# Editing a nanobody against a bacterial DUF4258 domain-containing protein

The target is a bacterial DUF4258 domain-containing protein.

Target sequence: MKNYQHFHEKIIELAKKHILYTPHAIRQMNSEKRMITTNDVEKVISGGRIIEDYPDDKRGHSCLMHAEINERHIHIVCAPKDNYVAIITAYVPDKEIWSNNFNTRIKK

Starting nanobody, numbered sequentially rather than by an antibody scheme: QVQLQESGGGLVQAGDSLRLSCTTSGSIDDDYAMGWFRQAPGEEREFGASINWLDSTYYADSVKGRFTISRDNAKNTVYLQMNSLKAEDTAVYYCAAGQGYRLTRASGYRYWGQGTQVTVSS

This is the structural model for those sequences.
């Protein structure tokens, strides 16, 4: 069963308290190819969907989220912590890898 | 253009160790993971191991505990250390690169090397 509603609601509530960005995430977001803003990340958290779940990640339970923001698709990897959400990375998904809806990977 | 080149394959005996290398040329995005796959004759390509840009690693159950993936960014090289080799590890080993944080399926990989043969005699 791939119902992430409870986990997603937890992420949303924690993001209202605080969002912390790793140095890697900031570099990725500021890259010339991406220019992803903190506002974009907030919109992905609040209005996006969890498309992959990483319960055994060494950095704690994390997930991949997707939303379309301003006519482009954004993926973020994030983890809820005790009193904040950590943004591990953010990127624009590669059309050669992801399906047309960017929720699943292309099967070859 | 991104190109991947494997090296280090060969013929070894069961129980031996072997280290494969994969050197990347060209520019690869920081959101790409690197992986090793293998393919025995008549079989589909099988996931072995992957490492992402944050050095998080993932392994197929068949190699977990025996194989170790690692990265040397200064040399643009990814390694697969293979210990306690078995005859069933005989395959062509492929290095690959694809976009993803946890990337354990071939379909998520965009760039592929040409492969290096590993043969383990019993």
């Amino acid at each position: 069963m791939k119902n992430y509603q409870h986990f997603h609601e937890k992420i949303i509530e924690l993001a209202k308290k605080h969002i912390l960005y790793t140095p890697h995430a900031i570099r990725q977001m500021n890259s010339e190819k991406r220019m992803i803003t903190t506002n974009d990340v907030e919109k992905v958290i609040s209005g996006g969907r969890i498309i992959e779940d990483y319960p055994d990640d060494k950095r704690g339970h994390s997930c991949l989220m997707h939303a379309e923001i301003n006519e482009r698709h954004i993926h973020i990897v994030c983890a809820p912590k005790d009193n904040y959400v950590a943004i591990i990375t953010a990127y624009v998904p590669d059309k050669e890898i992801w399906s047309n809806n960017f929720n699943t990977r292309i099967k070859k | 253009q991104v190109q991947l080149q494997e090296s280090g394959g060969g013929l070894v005996q069961a129980g031996d160790s072997l280290r494969l290398s994969c050197t990347t040329s060209g520019s690869i995005d920081d959101d790409y993971a690197m992986g090793w796959f293998r393919q025995a004759p008549g079989e589909e390509r099988e996931f072995g191991a992957s490492i992402n840009w944050l050095d998080s690693t993932y392994y197929a159950d068949s190699v977990k505990g025996r194989f170790t993936i690692s990265r040397d960014n200064a040399k643009n090289t990814v390694y697969l250390q293979m210990n306690s080799l078995k005859a069933e590890d005989t395959a062509v080993y492929y290095c690959a690169a694809g976009q993803g944080y946890r990337l354990t399926r071939a379909s998520g990989y965009r760039y592929w090397g040409q492969g290096t043969q590993v043969t383990v005699s019993s």

All structures and binding effects described here are computed predictions, not measurements.

## G108V

The first mutant places valine at binder Gly108, a CDR3 residue that only grazes target Ile97 and Arg105. Following G108V, the complex shows impaired predicted binding, and the starting sequence remains the working design. The mutant cannot be placed reliably on the target. A branched side chain may crowd the loop, or the backbone may need glycine's flexibility.

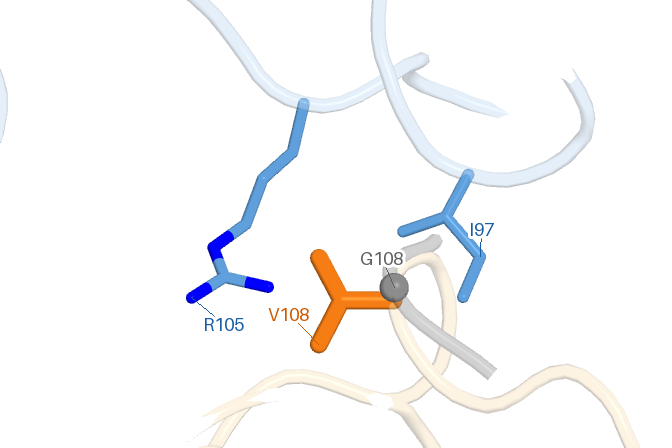
G108V beside target Ile97 and Arg105, with the old residue in gray, the new one in orange and target residues in blue. Throughout, dashed lines are the polar contacts of just the one model drawn; the text counts only contacts that most of the models share.

## W53F

Binder Trp53, in CDR2, hydrogen-bonds to target His24 and rests against His24 and Thr89. The W53F mutant is predicted to bind better and becomes the working design.

Phe53 gives up the hydrogen bond but keeps the packing and adds target Ile88. In CDR1, binder Asp29 gains a salt bridge to target Arg34, while binder Asp31 leaves target Tyr91 to contact Gln28 and hydrogen-bond to Thr89. The smaller ring probably lets both loops settle more favorably.

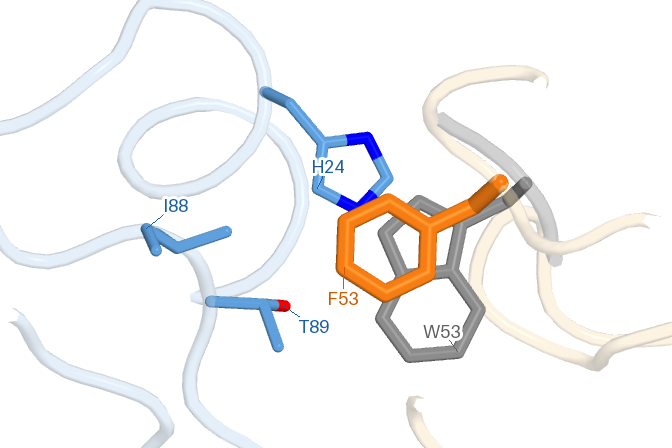
W53F with target His24, Ile88 and Thr89.

## F53M and G100P

This mutant changes binder Phe53, which lies against target His24, Ile88 and Thr89, and CDR3 Gly100, which brushes target Arg105. Carrying F53M and G100P, the binder is severely impaired in predicted binding, and neither edit is kept. No dependable binding arrangement emerges. Losing the flat ring could loosen the packing, and proline could distort CDR3, but the effects cannot be separated.

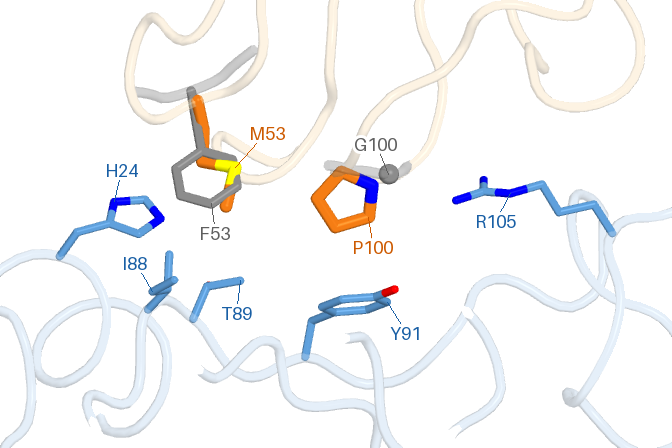
F53M and G100P with target His24, Ile88, Thr89, Tyr91 and Arg105.

## S56R and R110F

Binder Ser56, in CDR2, hydrogen-bonds to target Arg59. Binder Arg110, in CDR3, lies along target Asp94, Glu96 and Ile97 and forms a salt bridge with Asp94. After S56R and R110F, the computed affinity is lower, so the working design stands.

Arg56 pairs with target Asp57 but also presses against the positively charged Arg59. Phe110 contacts target Glu96, Ile97 and Lys108 without the salt bridge, and the CDR1 contacts gained with W53F disappear, although others form. Repulsion at one site or lost charge pairing at the other could account for the decline.

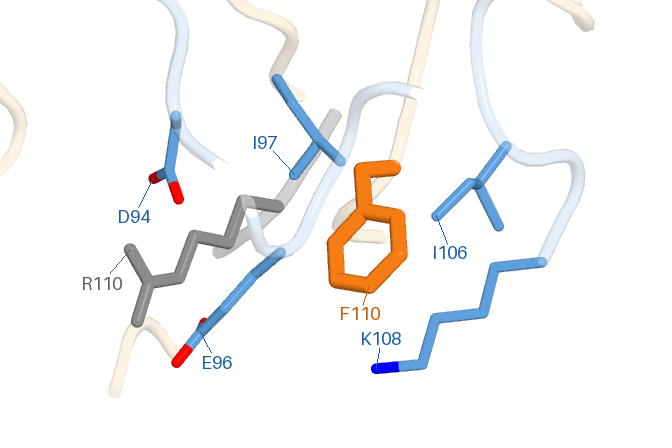
R110F with target Asp94, Glu96, Ile97 and Lys108.

## M34R and A106R

Neither binder Met34, in CDR1, nor Ala106, in CDR3, touches the target consistently. With M34R and A106R swapped in, the nanobody ends up a stronger predicted binder, and both edits join the working design. Binder Arg34 still has no stable partner on the target, and Arg106 only skims target Lys108. The contacts do not explain the gain, and neither edit can be credited alone.

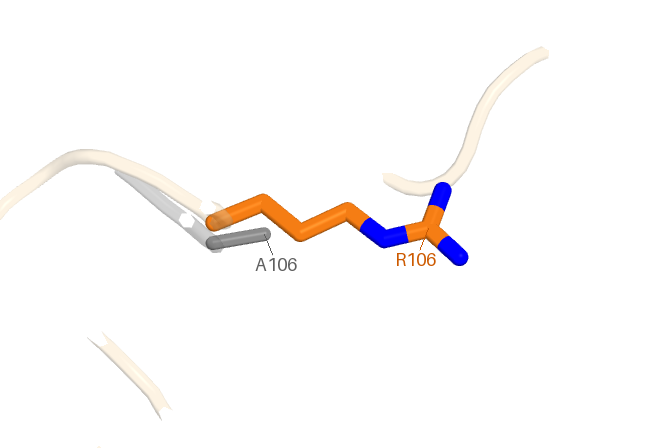
A106R, with no target residue near enough to be drawn.

## G98A and Y109I

In the binder's CDR3, Gly98 lightly touches target Ile97, and Tyr109 just reaches target Lys108. Following G98A and Y109I, the complex shows weaker modelled binding, and the pair is dropped.

Ala98 remains marginal, and Ile109 makes no lasting target contact. Elsewhere some contacts form, but binder Asp31 loses its hydrogen bond to target Thr89, Phe53 leaves target Ile88, and Arg110 no longer packs against target Asp94. The edits may act indirectly by changing how the loops sit.

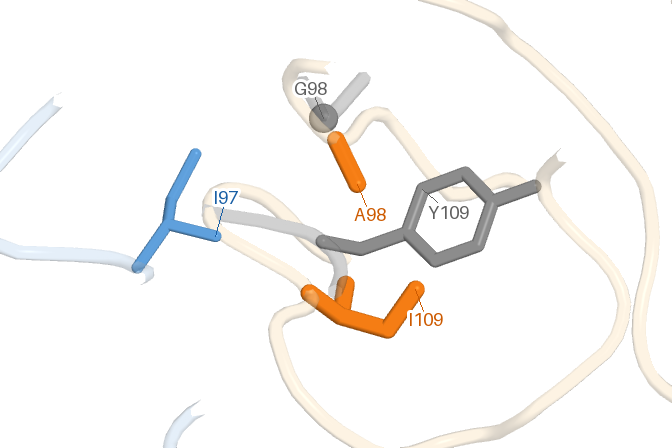
G98A and Y109I with target Ile97.

## L103E

Binder Leu103, in CDR3, rests against target Arg105. The L103E mutant is expected to bind worse, so leucine stays.

Glu103 keeps the packing and adds a salt bridge to target Arg105. However, binder Gln99 loses its backbone hydrogen bond to that residue, and the binder's own Arg105 comes close to it while pairing with target Glu52. The lost bond, the repulsion and the cost of stripping water from a carboxylate plausibly outweigh the new ion pairs.

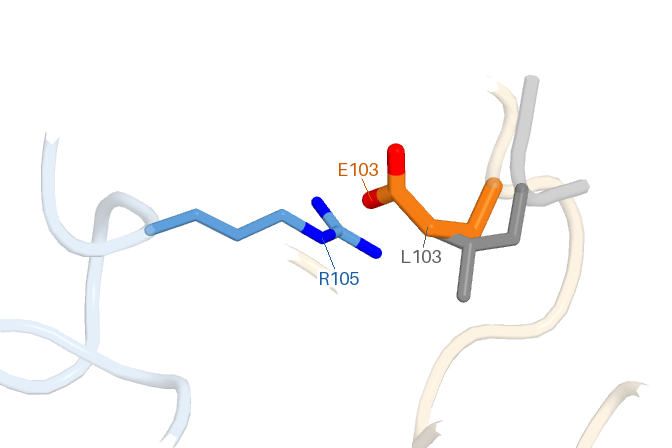
L103E with target Arg105.

## Q99D and G100D

Binder Gln99, in CDR3, packs against target Tyr91 and Pro93 and hydrogen-bonds to Trp98 and the backbone of Val92 and Asp94. It also makes a backbone hydrogen bond with target Arg105, which binder Gly100 grazes. Carrying Q99D and G100D, the binder falls far below the working design in predicted binding and is set aside.

Its position on the target is uncertain. Aspartate is shorter than glutamine and lacks its amide donor, so it probably cannot sustain the network, though the loss of glycine may also matter.

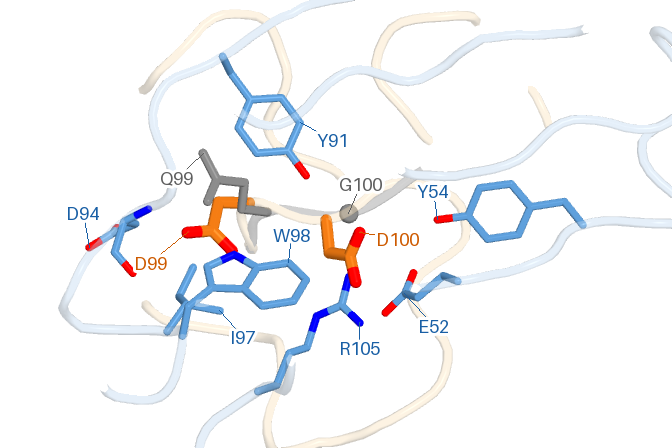
Q99D and G100D laid onto the earlier design's pose, with target Tyr91, Asp94, Trp98 and Arg105 among the residues drawn.

## Y101I

Binder Tyr101, in CDR3, contacts target Tyr54, Asp57, Val77 and Ile88 and hydrogen-bonds to Asp57. After Y101I, the predicted affinity is about the same, and the working design keeps tyrosine. Ile101 retains only target Tyr54 and Val77, while binder Leu54 picks up target Ile88. Hydrophobic coverage of this patch appears to matter more than the hydrogen bond.

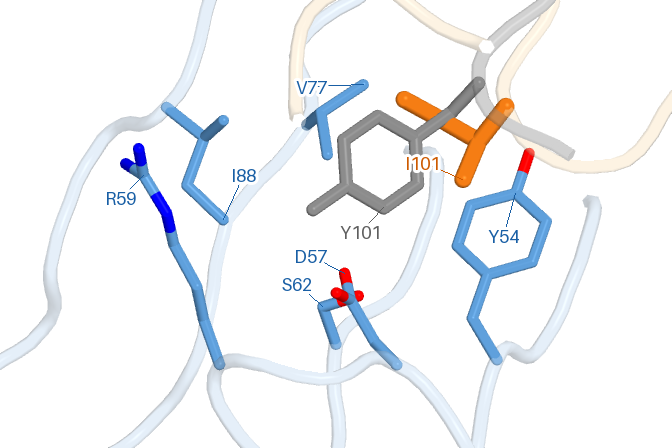
Y101I with target Tyr54, Asp57, Val77 and Ile88.

## R110E

This edit reverses the charge of binder Arg110, which pairs with target Asp94 and lies against Glu96 and Ile97. With R110E swapped in, the nanobody ends up a far weaker predicted binder, and arginine is retained. The mutant has no reliable docked position. A carboxylate here would remove the salt bridge and face acidic target residues, making repulsion a likely cause.

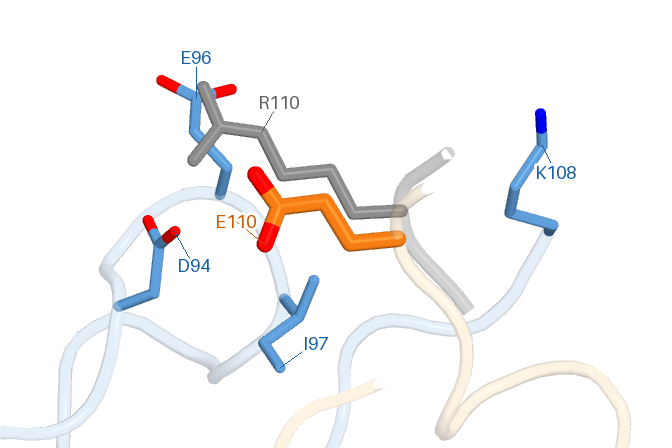
R110E with target Asp94, Glu96, Ile97 and Lys108.

## Q99W and G108E

Binder Gln99 hydrogen-bonds to target Val92, Asp94, Trp98 and Arg105, while binder Gly108 sits at the fringe of target Ile97 and Arg105. Following Q99W and G108E, the complex shows greatly impaired computed binding, and both edits are discarded.

The modelled arrangement is too uncertain to assign contacts. Tryptophan probably cannot reproduce glutamine's bonding geometry, and G108V has already suggested that position 108 tolerates a side chain poorly. Either edit could be responsible.

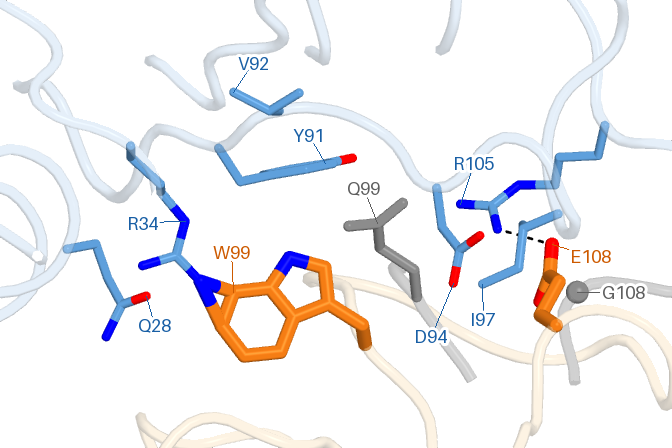
Q99W and G108E with target Tyr91, Val92, Asp94, Ile97 and Arg105.

## D29S

Binder Asp29, in CDR1, forms salt bridges with target Lys33 and Arg34. The D29S mutant is predicted to bind less well and is not carried forward. Ser29 hydrogen-bonds to target Gln28 and Arg34, while binder Asp31 trades its bond to target Thr89 for contact with Tyr91. Neutral hydrogen bonds seem an incomplete substitute for a negative charge beside this basic loop.

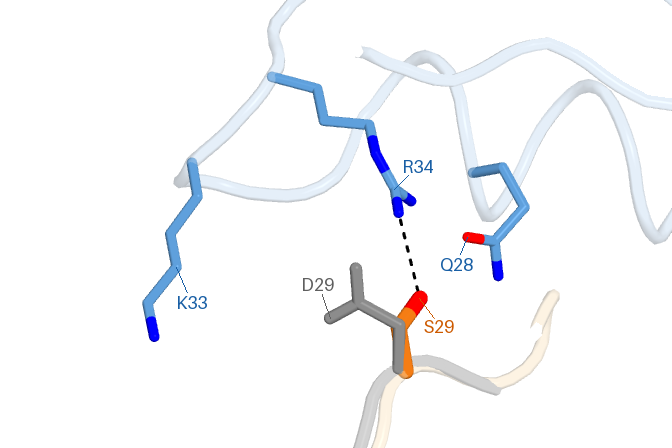
D29S with target Gln28, Lys33 and Arg34.

## D30W

Binder Asp30, in CDR1, makes only glancing contact with the target's helical residues His24 and Gln28. Carrying D30W, the binder is strongly impaired in modelled binding, so aspartate remains. Trp30 packs against both residues, and the contacts alone do not explain so large a decline. The bulky ring may strain CDR1, or the loop may depend on its overall negative charge.

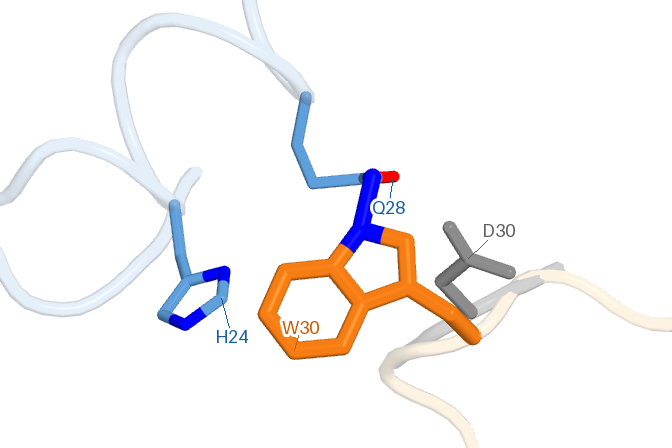
D30W with target His24 and Gln28.

## S56Q

Binder Ser56, earlier bonded to target Arg59, has no persistent target contact in the current working design. After S56Q, the predicted affinity is higher, and the edit is adopted. Gln56 hydrogen-bonds to target Asp57. The longer side chain probably spans a gap that serine cannot, without bringing a positive charge close to target Arg59.

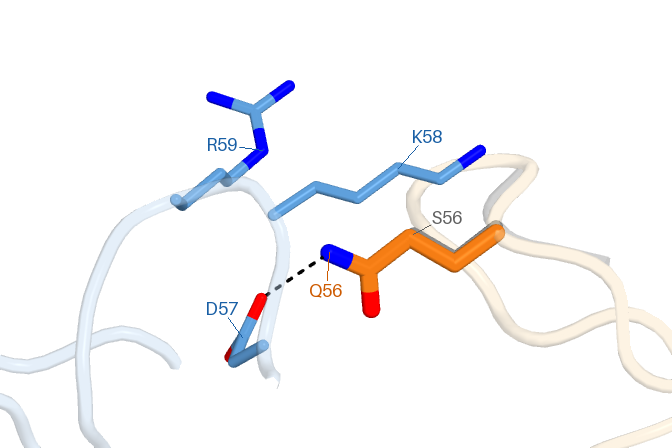
S56Q with target Asp57, Lys58 and Arg59.

## Q56W and Y101M

Binder Gln56 and Tyr101 both hydrogen-bond to target Asp57, and the tyrosine also packs against target Tyr54, Asp57, Val77 and Ile88. With Q56W and Y101M swapped in, the mutant is predicted to bind much like the working design, which stays unchanged.

Trp56 lies against target Tyr54, Asp57 and Arg59. Met101 keeps target Tyr54 and Val77, and binder Leu54 again takes up target Ile88. Added packing may offset the lost hydrogen bonds, although the separate effects are unknown.

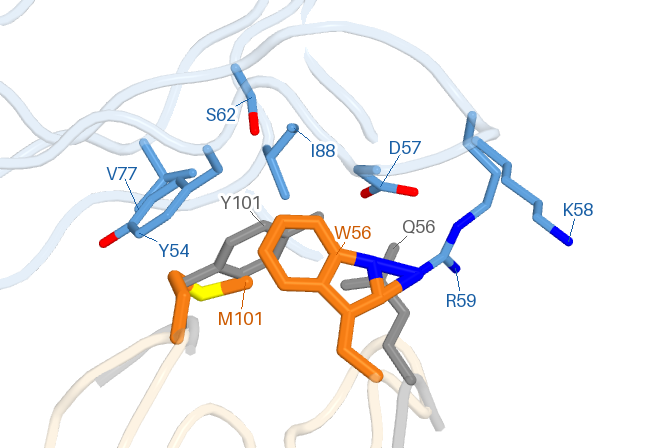
Q56W and Y101M with target Tyr54, Asp57, Arg59, Val77 and Ile88.

## R102F

Binder Arg102, in CDR3, leans on target Tyr54. Following R102F, the complex shows poorer predicted binding, and the edit is rejected. Phe102 still contacts target Tyr54, but neighboring binder Leu103 loses its hold on target Arg105. The rigid ring may shift this part of the loop without gaining a new partner.

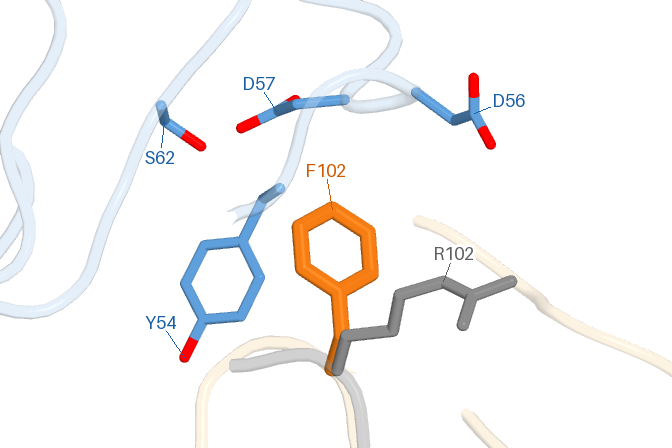
R102F with target Tyr54, Asp56, Asp57 and Ser62.

## Y32W and R102I

Binder Tyr32, in CDR1, hydrogen-bonds to target Asp94 and contacts Ile97, while binder Arg102 rests on target Tyr54. The mutant with Y32W and R102I is expected to bind better and becomes the working design.

Trp32 loses the hydrogen bond but packs against target Asp94 and Ile97. Ile102 touches target Tyr54 and Asp57, and the contact of binder Leu103 survives. A broader ring at position 32 and a compact branched side chain at 102 could each improve the fit, but neither edit is tested alone.

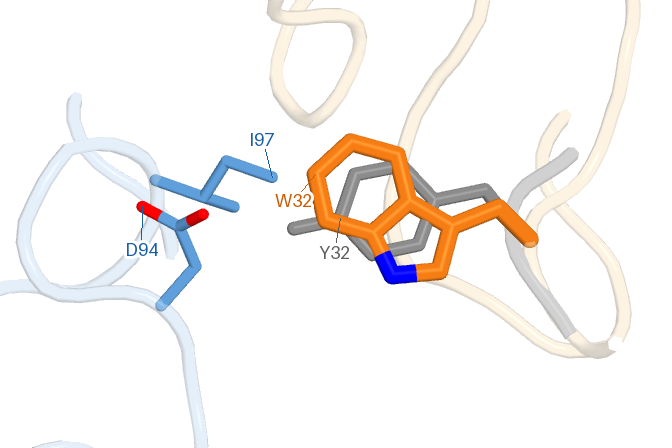
Y32W with target Asp94 and Ile97.

## D31A

Binder Asp31, in CDR1, forms a salt bridge with target Arg34, hydrogen-bonds to Thr89 and touches Gln28. Carrying D31A, the binder is heavily impaired in computed binding, and aspartate is kept.

Ala31 retains only the contact with target Gln28. Binder Asp30 gains a hydrogen bond to that residue, and binder Leu103 parts from target Arg105. The size of the decline suggests that the carboxylate anchors CDR1 to the target.

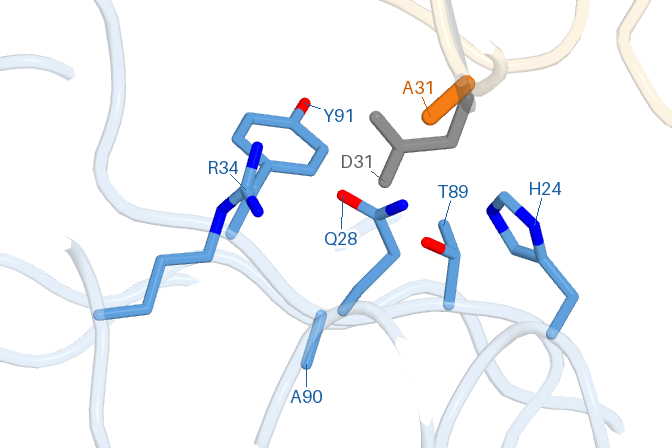
D31A with target Gln28, Arg34, Thr89 and Tyr91.

## Y58G and R110Y

Binder Tyr58, in CDR2, has no regular contact with the target, whereas binder Arg110 pairs with target Asp94 and lies along Glu96 and Ile97. After Y58G and R110Y, the predicted affinity is far lower, and neither edit is retained.

Tyr110 contacts target Glu96, Ile97 and Lys108 but makes no salt bridge, and Gly58 remains unengaged. Packing is also lost between binder Trp32, Gln99 and Leu103 and target Asp94, Pro93 and Arg105, respectively. A need for positive charge fits every replacement tried at position 110, though glycine at 58 could also loosen CDR2.

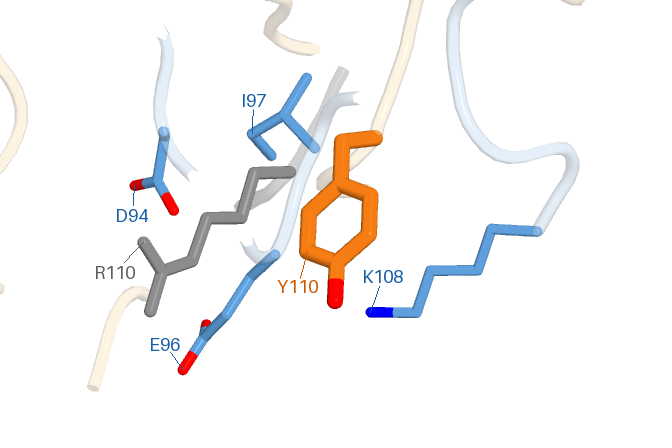
R110Y with target Asp94, Glu96, Ile97 and Lys108.

## Y32W, M34R, W53F, S56Q, R102I and A106R together

The best design overall carries these six edits. It is predicted to bind far better than the starting nanobody, and its interface is modelled with confidence.

Final sequence: QVQLQESGGGLVQAGDSLRLSCTTSGSIDDDWARGWFRQAPGEEREFGASINFLDQTYYADSVKGRFTISRDNAKNTVYLQMNSLKAEDTAVYYCAAGQGYILTRRSGYRYWGQGTQVTVSS

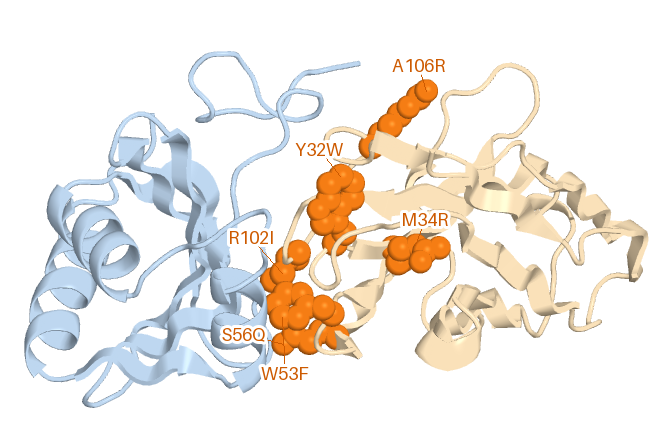
The whole final complex, with the target in pale blue, the binder in pale orange and the side chains that differ from the start as orange spheres.

## What the predictions favor against this target

The predictions favor matching charges at two sites. Binder Asp31 and Asp29 pair with target Arg34, and Asp31 also bonds to target Thr89. Binder Arg110 meets the acidic loop holding target Asp94 and Glu96. Glutamine at binder position 99 supplies hydrogen bonds to that loop's backbone and to target Trp98, although its replacements are tested only alongside other edits.

The remaining contacts appear to depend mostly on shape and reach. At binder position 53, phenylalanine suits target His24, Ile88 and Thr89 better than tryptophan does. Position 56 benefits from a glutamine that reaches target Asp57, and position 101 accepts tyrosine or an aliphatic side chain over target Tyr54 and Val77. Leucine is preferred to glutamate at 103. Binder Trp32 and Ile102 are favored as a pair, as are binder Arg34 and Arg106, whose benefit is unexplained.

The predictions argue against removing the CDR1 aspartates, replacing binder Arg110 with an acidic or aromatic residue, and placing phenylalanine at 102. Every mutant that alters binder Gly98, Gly100 or Gly108 also fares worse, though only Gly108 is tested alone. An added salt bridge or packing contact is not enough by itself, as L103E and D30W show, and the favored edits leave the polar contacts of binder Asp31, Gln99 and Arg110 in place.